User: What surface does this nanobody cover on its target, ribosome-binding factor A from Bacteroidota?

Target: MDSRRQQKIGMLMKEEFSSLLNKDYKVLFGKGLISVTNVKVTSDLSIARFYLSIFNVEDKEETLKRFRELTAEFRGKLGGKLRHQLRKIPEFEFYIDETLDYVFHMEQVLKDLKKE

Starting binder: DVQLVESGGGLVQPGGSLRLSCAYSGSIYRLLDMDWYRQAPGKERELVAGINLISRNYADSTNYADSVKGRFTISRDSAKNTVYLQMNSLKPEDTAVYYCNADKLIYDREIHYWGQGTQVTVSS

Backbone model:
Amino acid sequence: MDSRRQQKIGMLMKEEFSSLLNKDYKVLFGKGLISVTNVKVTSDLSIARFYLSIFNVEDKEETLKRFRELTAEFRGKLGGKLRHQLRKIPEFEFYIDETLDYVFHMEQVLKDLKKE
Amino acid sequence: DVQLVESGGGLVQPGGSLRLSCAYSGSIYRLLDMDWYRQAPGKERELVAGINLISRNYADSTNYADSVKGRFTISRDSAKNTVYLQMNSLKPEDTAVYYCNADKLIYDREIHYWGQGTQVTVSS
């Protein structure tokens, strides 16, 4: 069960991590697209679980492995940005969200239609 | 240290419209949500509408009480540090004092700030 506080912390971390990836870590996914689809924080606020949609990347599992190798660096940067909002930055876990690959394709088609 | 000032209340006929404003100032860096609540005499304060200030996708970041869906719209103007509540098709049941609420997260704690309220009266 996610409390209101857990949900707000998850949303805050999702927005900040998405910003971090797009500004400073574009090289991590080359010409591919990586989206943070959700961040779920445990009730004791000790773990943040990041769910990633990885599209147009040759090896999704290798990309995920690189995210896991960078965990300490990511925690350091987000900890700095969220120093006053969070008492302690949670431990990070990363998962691939493969169920959204179809949805991502459909969302892109819909965006192209709406633009017209 | 966040100040909220509501305005735009008044007396209106059923079926009429009003737009409420909530101007926010002070230590506003990293405000998370802005919400409108209302309280009728003898009743508990209830959530009317909310908007998340962090998200860039406003359509996904708003929420409404069932009783106002389709009639009320929450929006923001970040350049003016103001959140609005557009209230259409007003009913006598919407008569209440409307309060603006903002929250911040400080060391894992939600800190809430309230305005003084603005009266909305829908005369039958």

Advisor: The site is mostly helical, running from R4 to S19 and from K81 into the loop at R87. It mixes charged side chains with hydrophobic ones such as I9, M11 and L12. Structures and binding outcomes alike are computer predictions here, not measurements. Both chains are numbered sequentially, without an antibody scheme.

User: The starting binder has no reliable pose, so its D33, in CDR1, has no assignable contacts. Which way, if any, does D33S move binding?

Advisor: Upward, in the predictions. A pose emerges with S33 hydrogen-bonded to the target's K8. A small, neutral side chain may fit there better than a carboxylate. This becomes the best design so far, and each variant builds on whichever design holds that place.

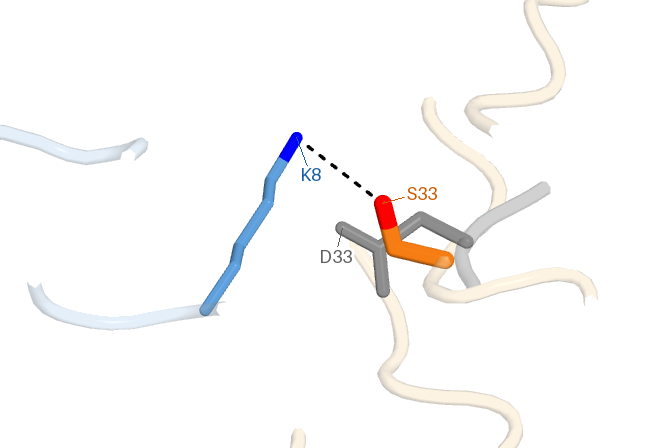
D33S beside the target's K8, with the old side chain gray, the new one orange and target residues blue. Throughout, dashed lines are the polar contacts of just the one model drawn; some don't hold up in repeat predictions, and the text doesn't count them.

User: The binder's L105, in CDR3, rests against the target's I9 and Q85. Does L105I at least match the best design so far?

Advisor: No, it is predicted to fall short. Isoleucine reaches the same partners, and the binder's D103 gains contact with K8, so the contacts don't explain the loss. Branching nearer the backbone may fit less comfortably.

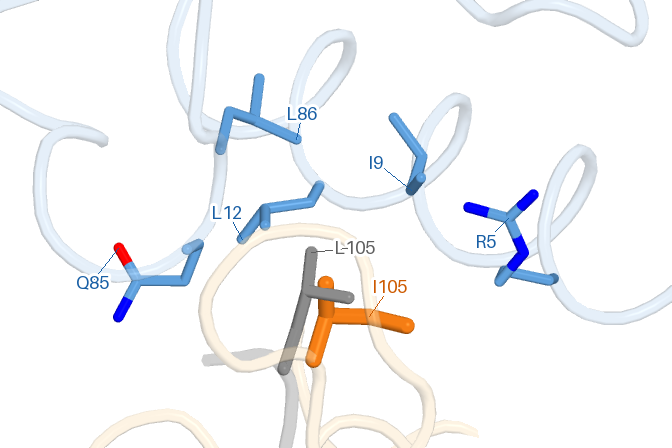
L105I with the target's I9, L12 and Q85.

User: E110, in CDR3, lies against the target's R5 and forms a salt bridge with K8. Suppose E110D is introduced. What happens to binding?

Advisor: It would probably weaken, and no dependable pose remains. Aspartate keeps the charge but is one carbon shorter, which suggests that reach matters.

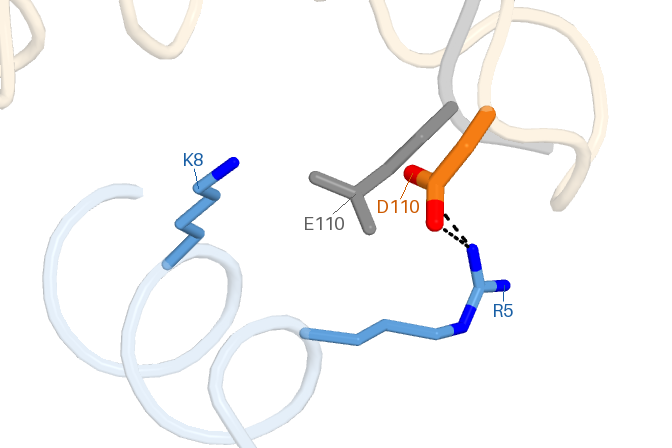
E110D with the target's R5 and K8.

User: Y58, in CDR2, makes no consistent contact with the target. Is Y58F a good idea or a bad one?

Advisor: A good one: predicted affinity rises. F58 settles against the target's K14, E15 and S18. The binder's R56 also gains packing and a backbone hydrogen bond with E15, plus a salt bridge to E16. Losing the hydroxyl may let the ring lie along the helix. F58 is carried forward.

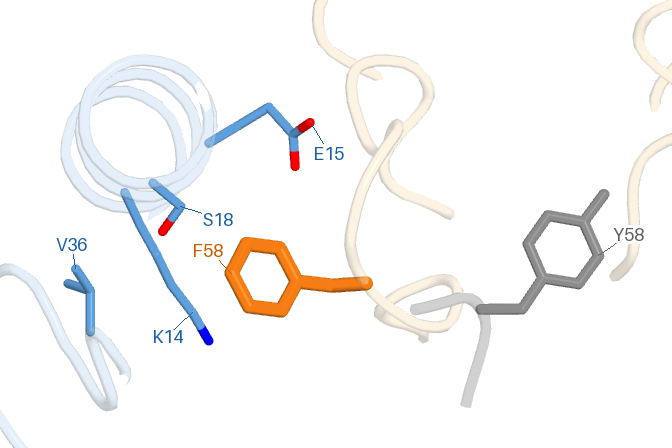
Y58F with the target's K14, E15 and S18, the old binder laid onto the new pose.

User: Back to L105 and its contacts with the target's I9 and Q85. Is L105R predicted to improve on the best design so far?

Advisor: No, it is a large step backward, with no credible pose. Arginine presumably suits neither the hydrophobic I9 nor the positive charges of nearby R5 and K8.

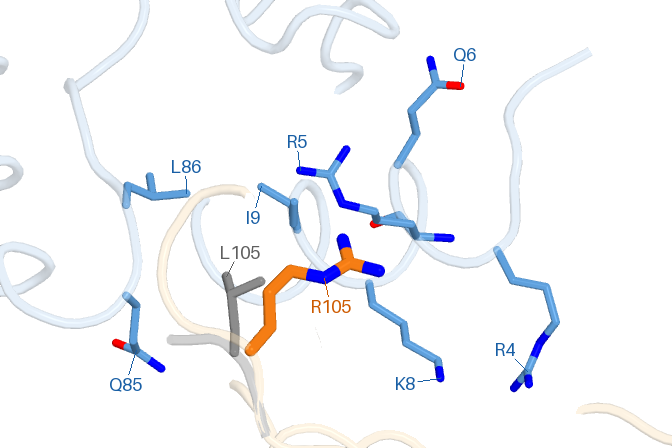
L105R laid onto the earlier design's pose, with the target's R5, K8, I9 and Q85.

User: Assuming L105T is built, with threonine replacing that same leucine, does it beat the best design so far?

Advisor: Probably not; it falls far short, and the model cannot place it reliably. Threonine is shorter, more polar and branched like isoleucine. Together, these variants suggest a need for leucine's shape as well as its hydrophobicity.

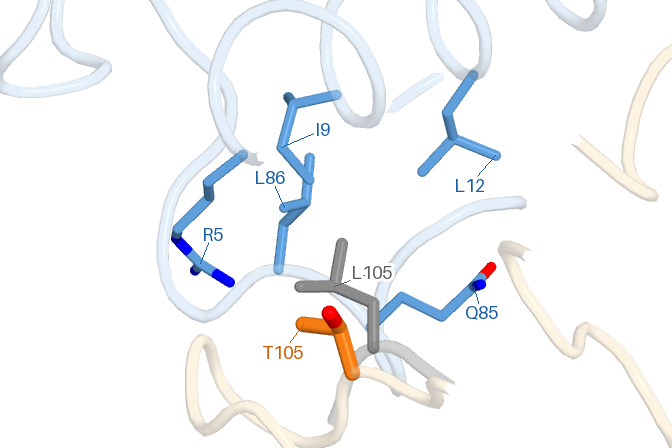
L105T with the target's I9, L12 and Q85.

User: S33 touches and hydrogen-bonds to the target's K8. N57, in CDR2, rests on E15 and hydrogen-bonds to E15 and S19, while H112, in CDR3, has no stable contact. Where does S33Q+N57H+H112D take binding?

Advisor: Sharply downward, by prediction, leaving no settled pose. Two hydrogen-bonding residues grow larger, which could crowd the interface, but no single replacement can be blamed.

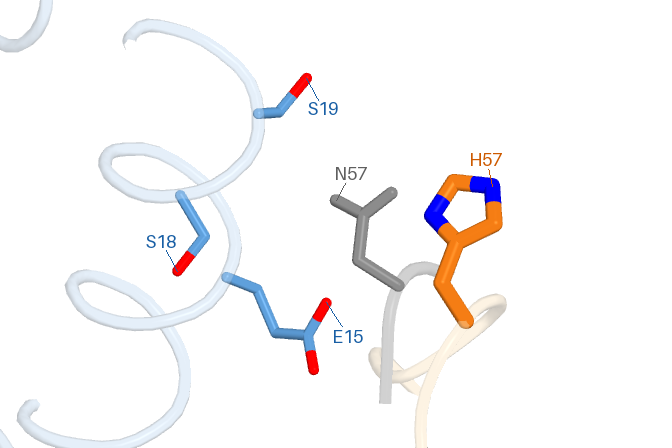
N57H, one of this variant's replacements, with the target's E15, S18 and S19.

User: L32, in CDR1, leans on the target's K8. I need something at least as good as the best design so far. Does L32R clear that bar?

Advisor: No, it is predicted to miss by a wide margin. R32 still touches K8 but brings like charges together, a likely source of repulsion. The binder's D35 gains a salt bridge to K8, yet R30, R56 and N57 each lose a hydrogen bond.

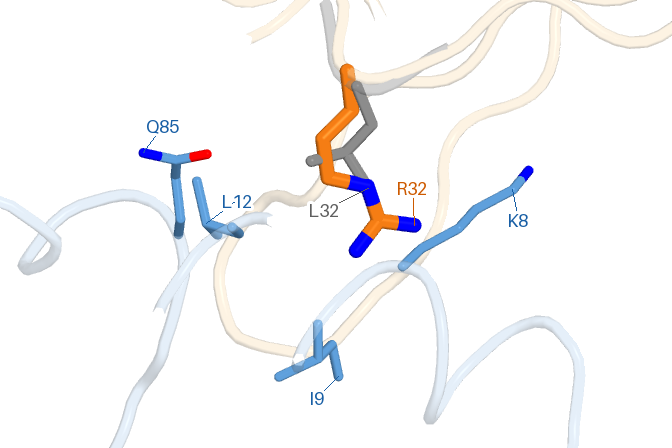
L32R with the target's K8, I9, L12 and Q85.

User: I54, in CDR2, touches the target's L12 and E15, and F58 covers K14, E15 and S18. Y107, in CDR3, rests on H84 and R87, with backbone hydrogen bonds to H84, Q85 and R87. What would I54L+F58V+Y107F do?

Advisor: Binding would probably weaken. F107 keeps tyrosine's contacts, but L54 retains only L12, V58 has no lasting contact, and the binder's R56 loses its bridge to E16. That points toward CDR2 without isolating a cause.

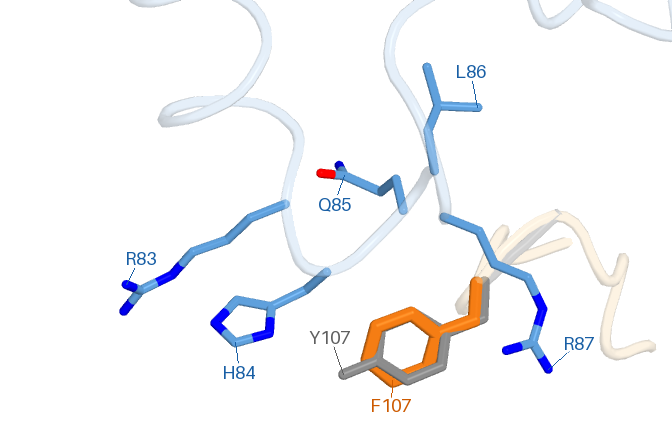
Y107F, one of this variant's replacements, with the target's H84, Q85 and R87.

User: N57 hydrogen-bonds to the target's E15 and S19. Is N57Y a good or bad idea?

Advisor: Bad; computed binding drops. Y57 keeps the backbone bond to E15 and rests on S19, but asparagine's side-chain hydrogen bonds disappear, as does the one from the binder's R56 to S19. A compact amide seems better suited to these polar partners.

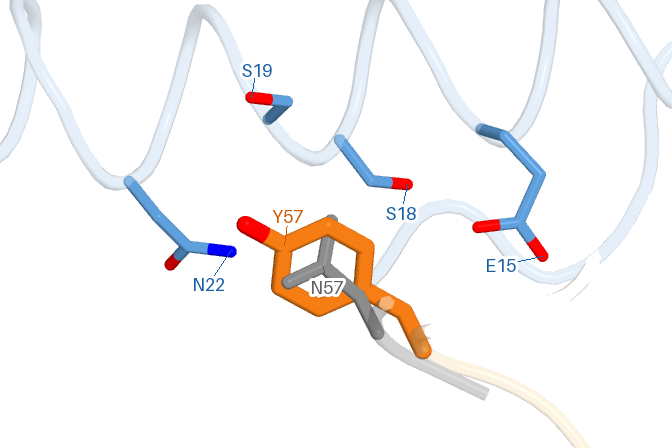
N57Y with the target's E15, S18, S19 and N22.

User: S55, in CDR2, only grazes the target's E15. Is S55R an improvement?

Advisor: No, the model makes it a step backward. Despite its opposite charge, arginine also just brushes E15, with no salt bridge. The binder's R56 and N57 lose their hydrogen bonds to S19, so it may unsettle the loop.

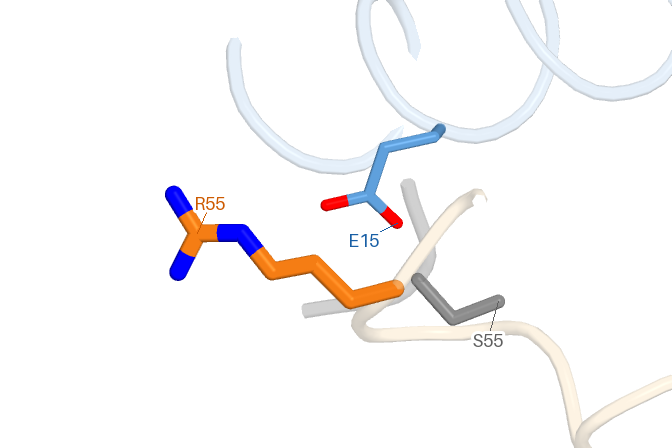
S55R with the target's E15.

User: N52, in CDR2, sits against the target's M11. If N52G is built, does it outdo the best design so far?

Advisor: Probably not; it is predicted to be much weaker. Glycine hardly reaches M11, and the binder's N57 loses its hold on E15, despite new contacts to K8 elsewhere. Asparagine may both cover M11 and brace the loop.

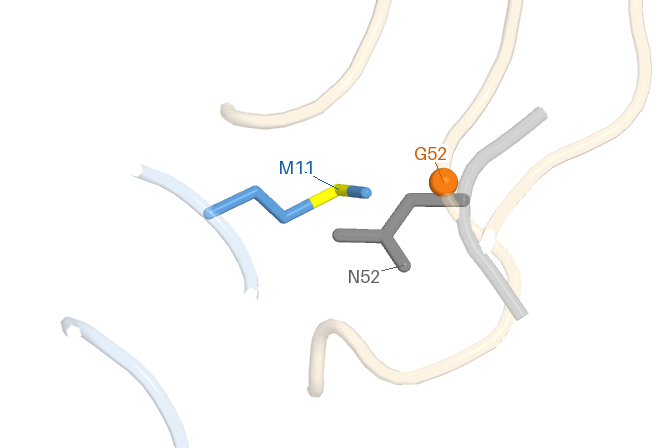
N52G with the target's M11.

User: F58 lies on the target's K14, E15 and S18. In what direction does F58H move binding?

Advisor: Downward, according to the model. H58 makes no persistent contact, and the binder's R56 loses packing and its backbone bond with E15. Tyrosine and valine also fail to settle here, suggesting a preference for a nonpolar ring.

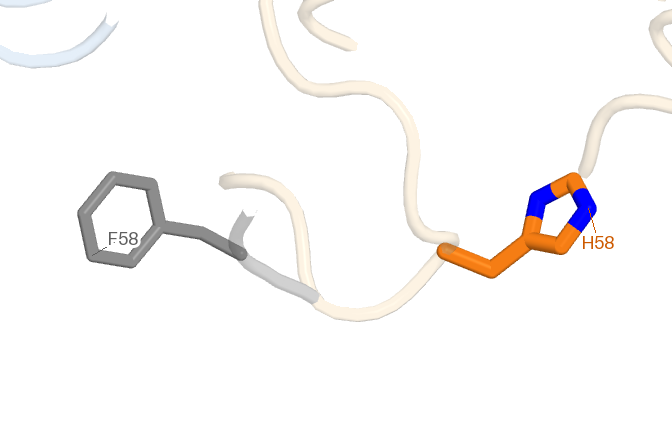
F58H, the old binder laid onto the new pose, with no target residue close enough to be drawn.

User: I54 contacts the target's L12 and E15. Does I54V measure up to the best design so far?

Advisor: Yes, and it is predicted to surpass it. V54 keeps L12 and trades E15 for M11. Being one carbon smaller may let it nestle against these two hydrophobic residues. V54 is kept.

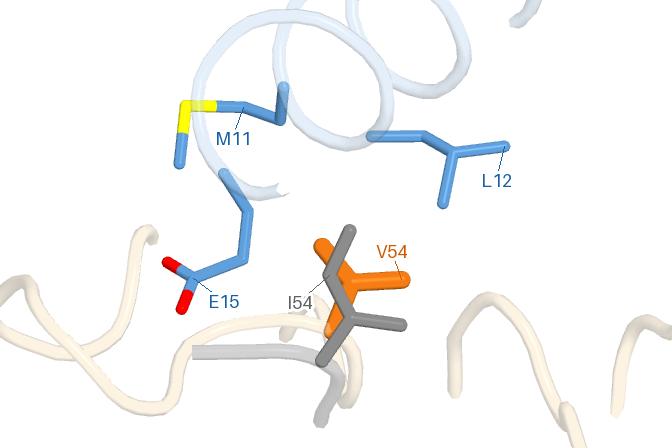
I54V with the target's M11, L12 and E15.

User: V54 now touches the target's M11 and L12. R56 forms salt bridges with E15 and E16 and hydrogen-bonds to S19, while I106, in CDR3, skims H84 and Q85. Suppose V54I+R56T+I106T goes in. What happens?

Advisor: Binding would probably weaken greatly, and no trustworthy pose is found. Isoleucine at 54 supports a pose in earlier designs, so removing R56's charge pairs is a likelier cause, though I106T could contribute.

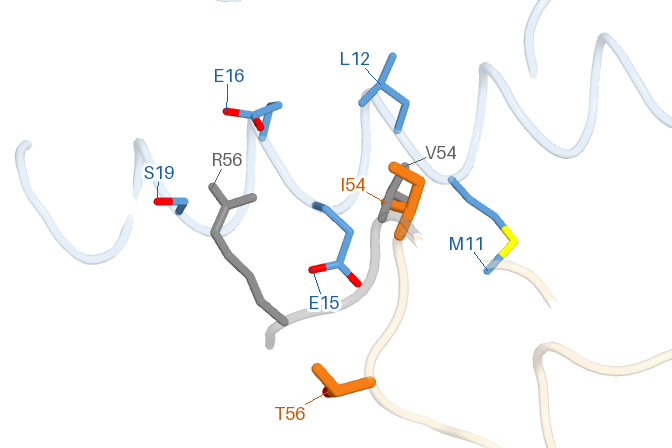
V54I and R56T with the target's M11, L12, E15, E16 and S19.

User: R30, in CDR1, touches the target's Q85 and hydrogen-bonds to K81's backbone. S55 brushes M11 and E15. Y107 rests on R87 and pairs its backbone with those of H84 and Q85. Is R30G+S55L+Y107L a good idea or a bad one?

Advisor: Good; modelled affinity rises. L55 packs against M11, while L107 keeps the backbone pairing and adds contact with H84 and a backbone bond to R87. G30 scarcely meets Q85, and the binder's F58 loses E15. Added hydrophobic packing may outweigh those losses, but the credit cannot be divided. All three are carried forward.

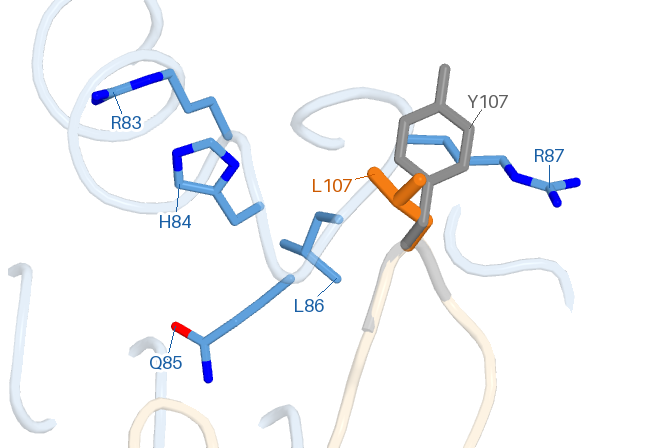
Y107L, one of this variant's replacements, with the target's H84, Q85 and R87.

User: D103, in CDR3, forms a salt bridge with the target's K8. Is D103S predicted to be an improvement?

Advisor: No, a big step backward. Serine makes only glancing contact with K8. The binder's D35 picks up a bridge to that lysine, but V54 loses M11 and N57 loses its hydrogen bonds to E15. The original charge pair may hold the wider interface in register.

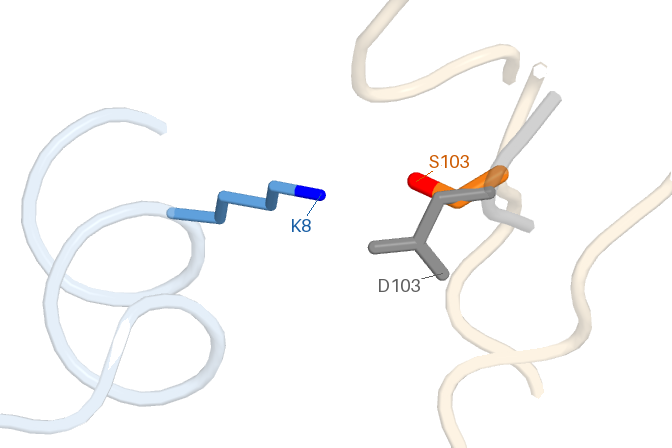
D103S with the target's K8.

User: L107 lies against the target's H84 and R87, its backbone bonded to H84, Q85 and R87. Assuming L107V is built, does it beat the best design so far?

Advisor: Probably not; predicted binding is far weaker, with no clear pose. Tyrosine, phenylalanine and leucine all support the backbone pairing. Valine is shorter and branches closer to the backbone, so it may pack poorly or distort that pairing.

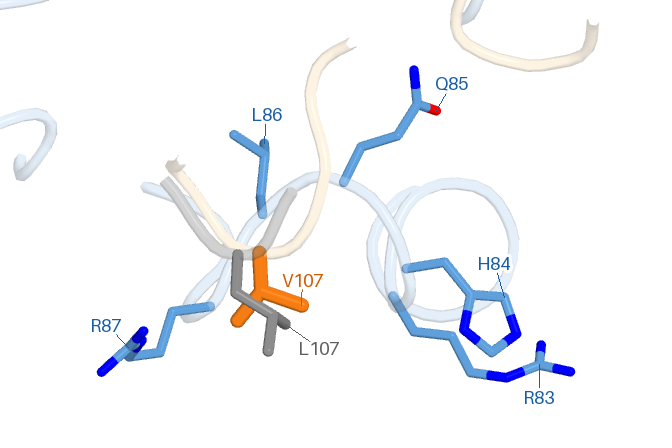
L107V with the target's H84, Q85 and R87.

User: Which design is best overall?

Advisor: The one carrying R30G+D33S+I54V+S55L+Y58F+Y107L. It has a confidently modelled interface and is predicted to bind far better than the start.

Its sequence: DVQLVESGGGLVQPGGSLRLSCAYSGSIYGLLSMDWYRQAPGKERELVAGINLVLRNFADSTNYADSVKGRFTISRDSAKNTVYLQMNSLKPEDTAVYYCNADKLILDREIHYWGQGTQVTVSS

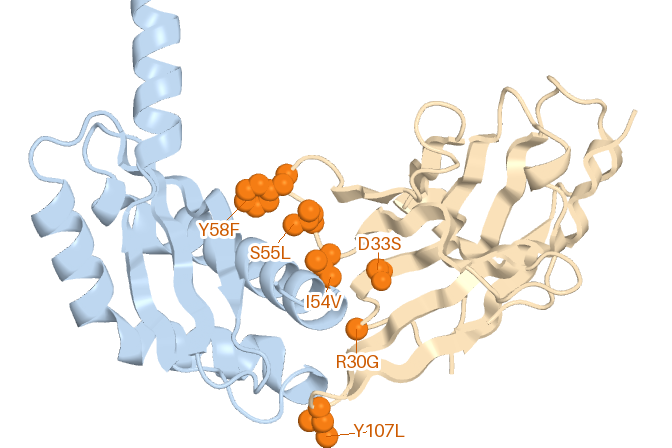
The final complex, with the target pale blue, the binder pale orange and side chains that differ from the start as orange spheres.

User: What does this target want from a binder?

Advisor: Around the target's R5 and K8, the predictions favor acidic D103 and E110, a small neutral S33 and hydrophobic L32. Against M11 and L12, they favor a compact valine at 54, supported by N52 and possibly L55. Along K14 to S19, they favor positively charged R56, hydrogen-bonding N57 and a phenylalanine ring at 58.

In CDR3, they favor leucine at 105 against the target's I9 and Q85. Position 107 appears to need a sizable hydrophobic side chain that preserves backbone pairing with H84 and Q85.

They disfavor arginine at 32, 55 or 105, removing the charge at 103, shortening 52 or 110, polar rings at 58, and side chains that branch near the backbone at 105 or 107. Even conservative replacements can lower predicted binding, so shape and reach deserve as much attention as charge.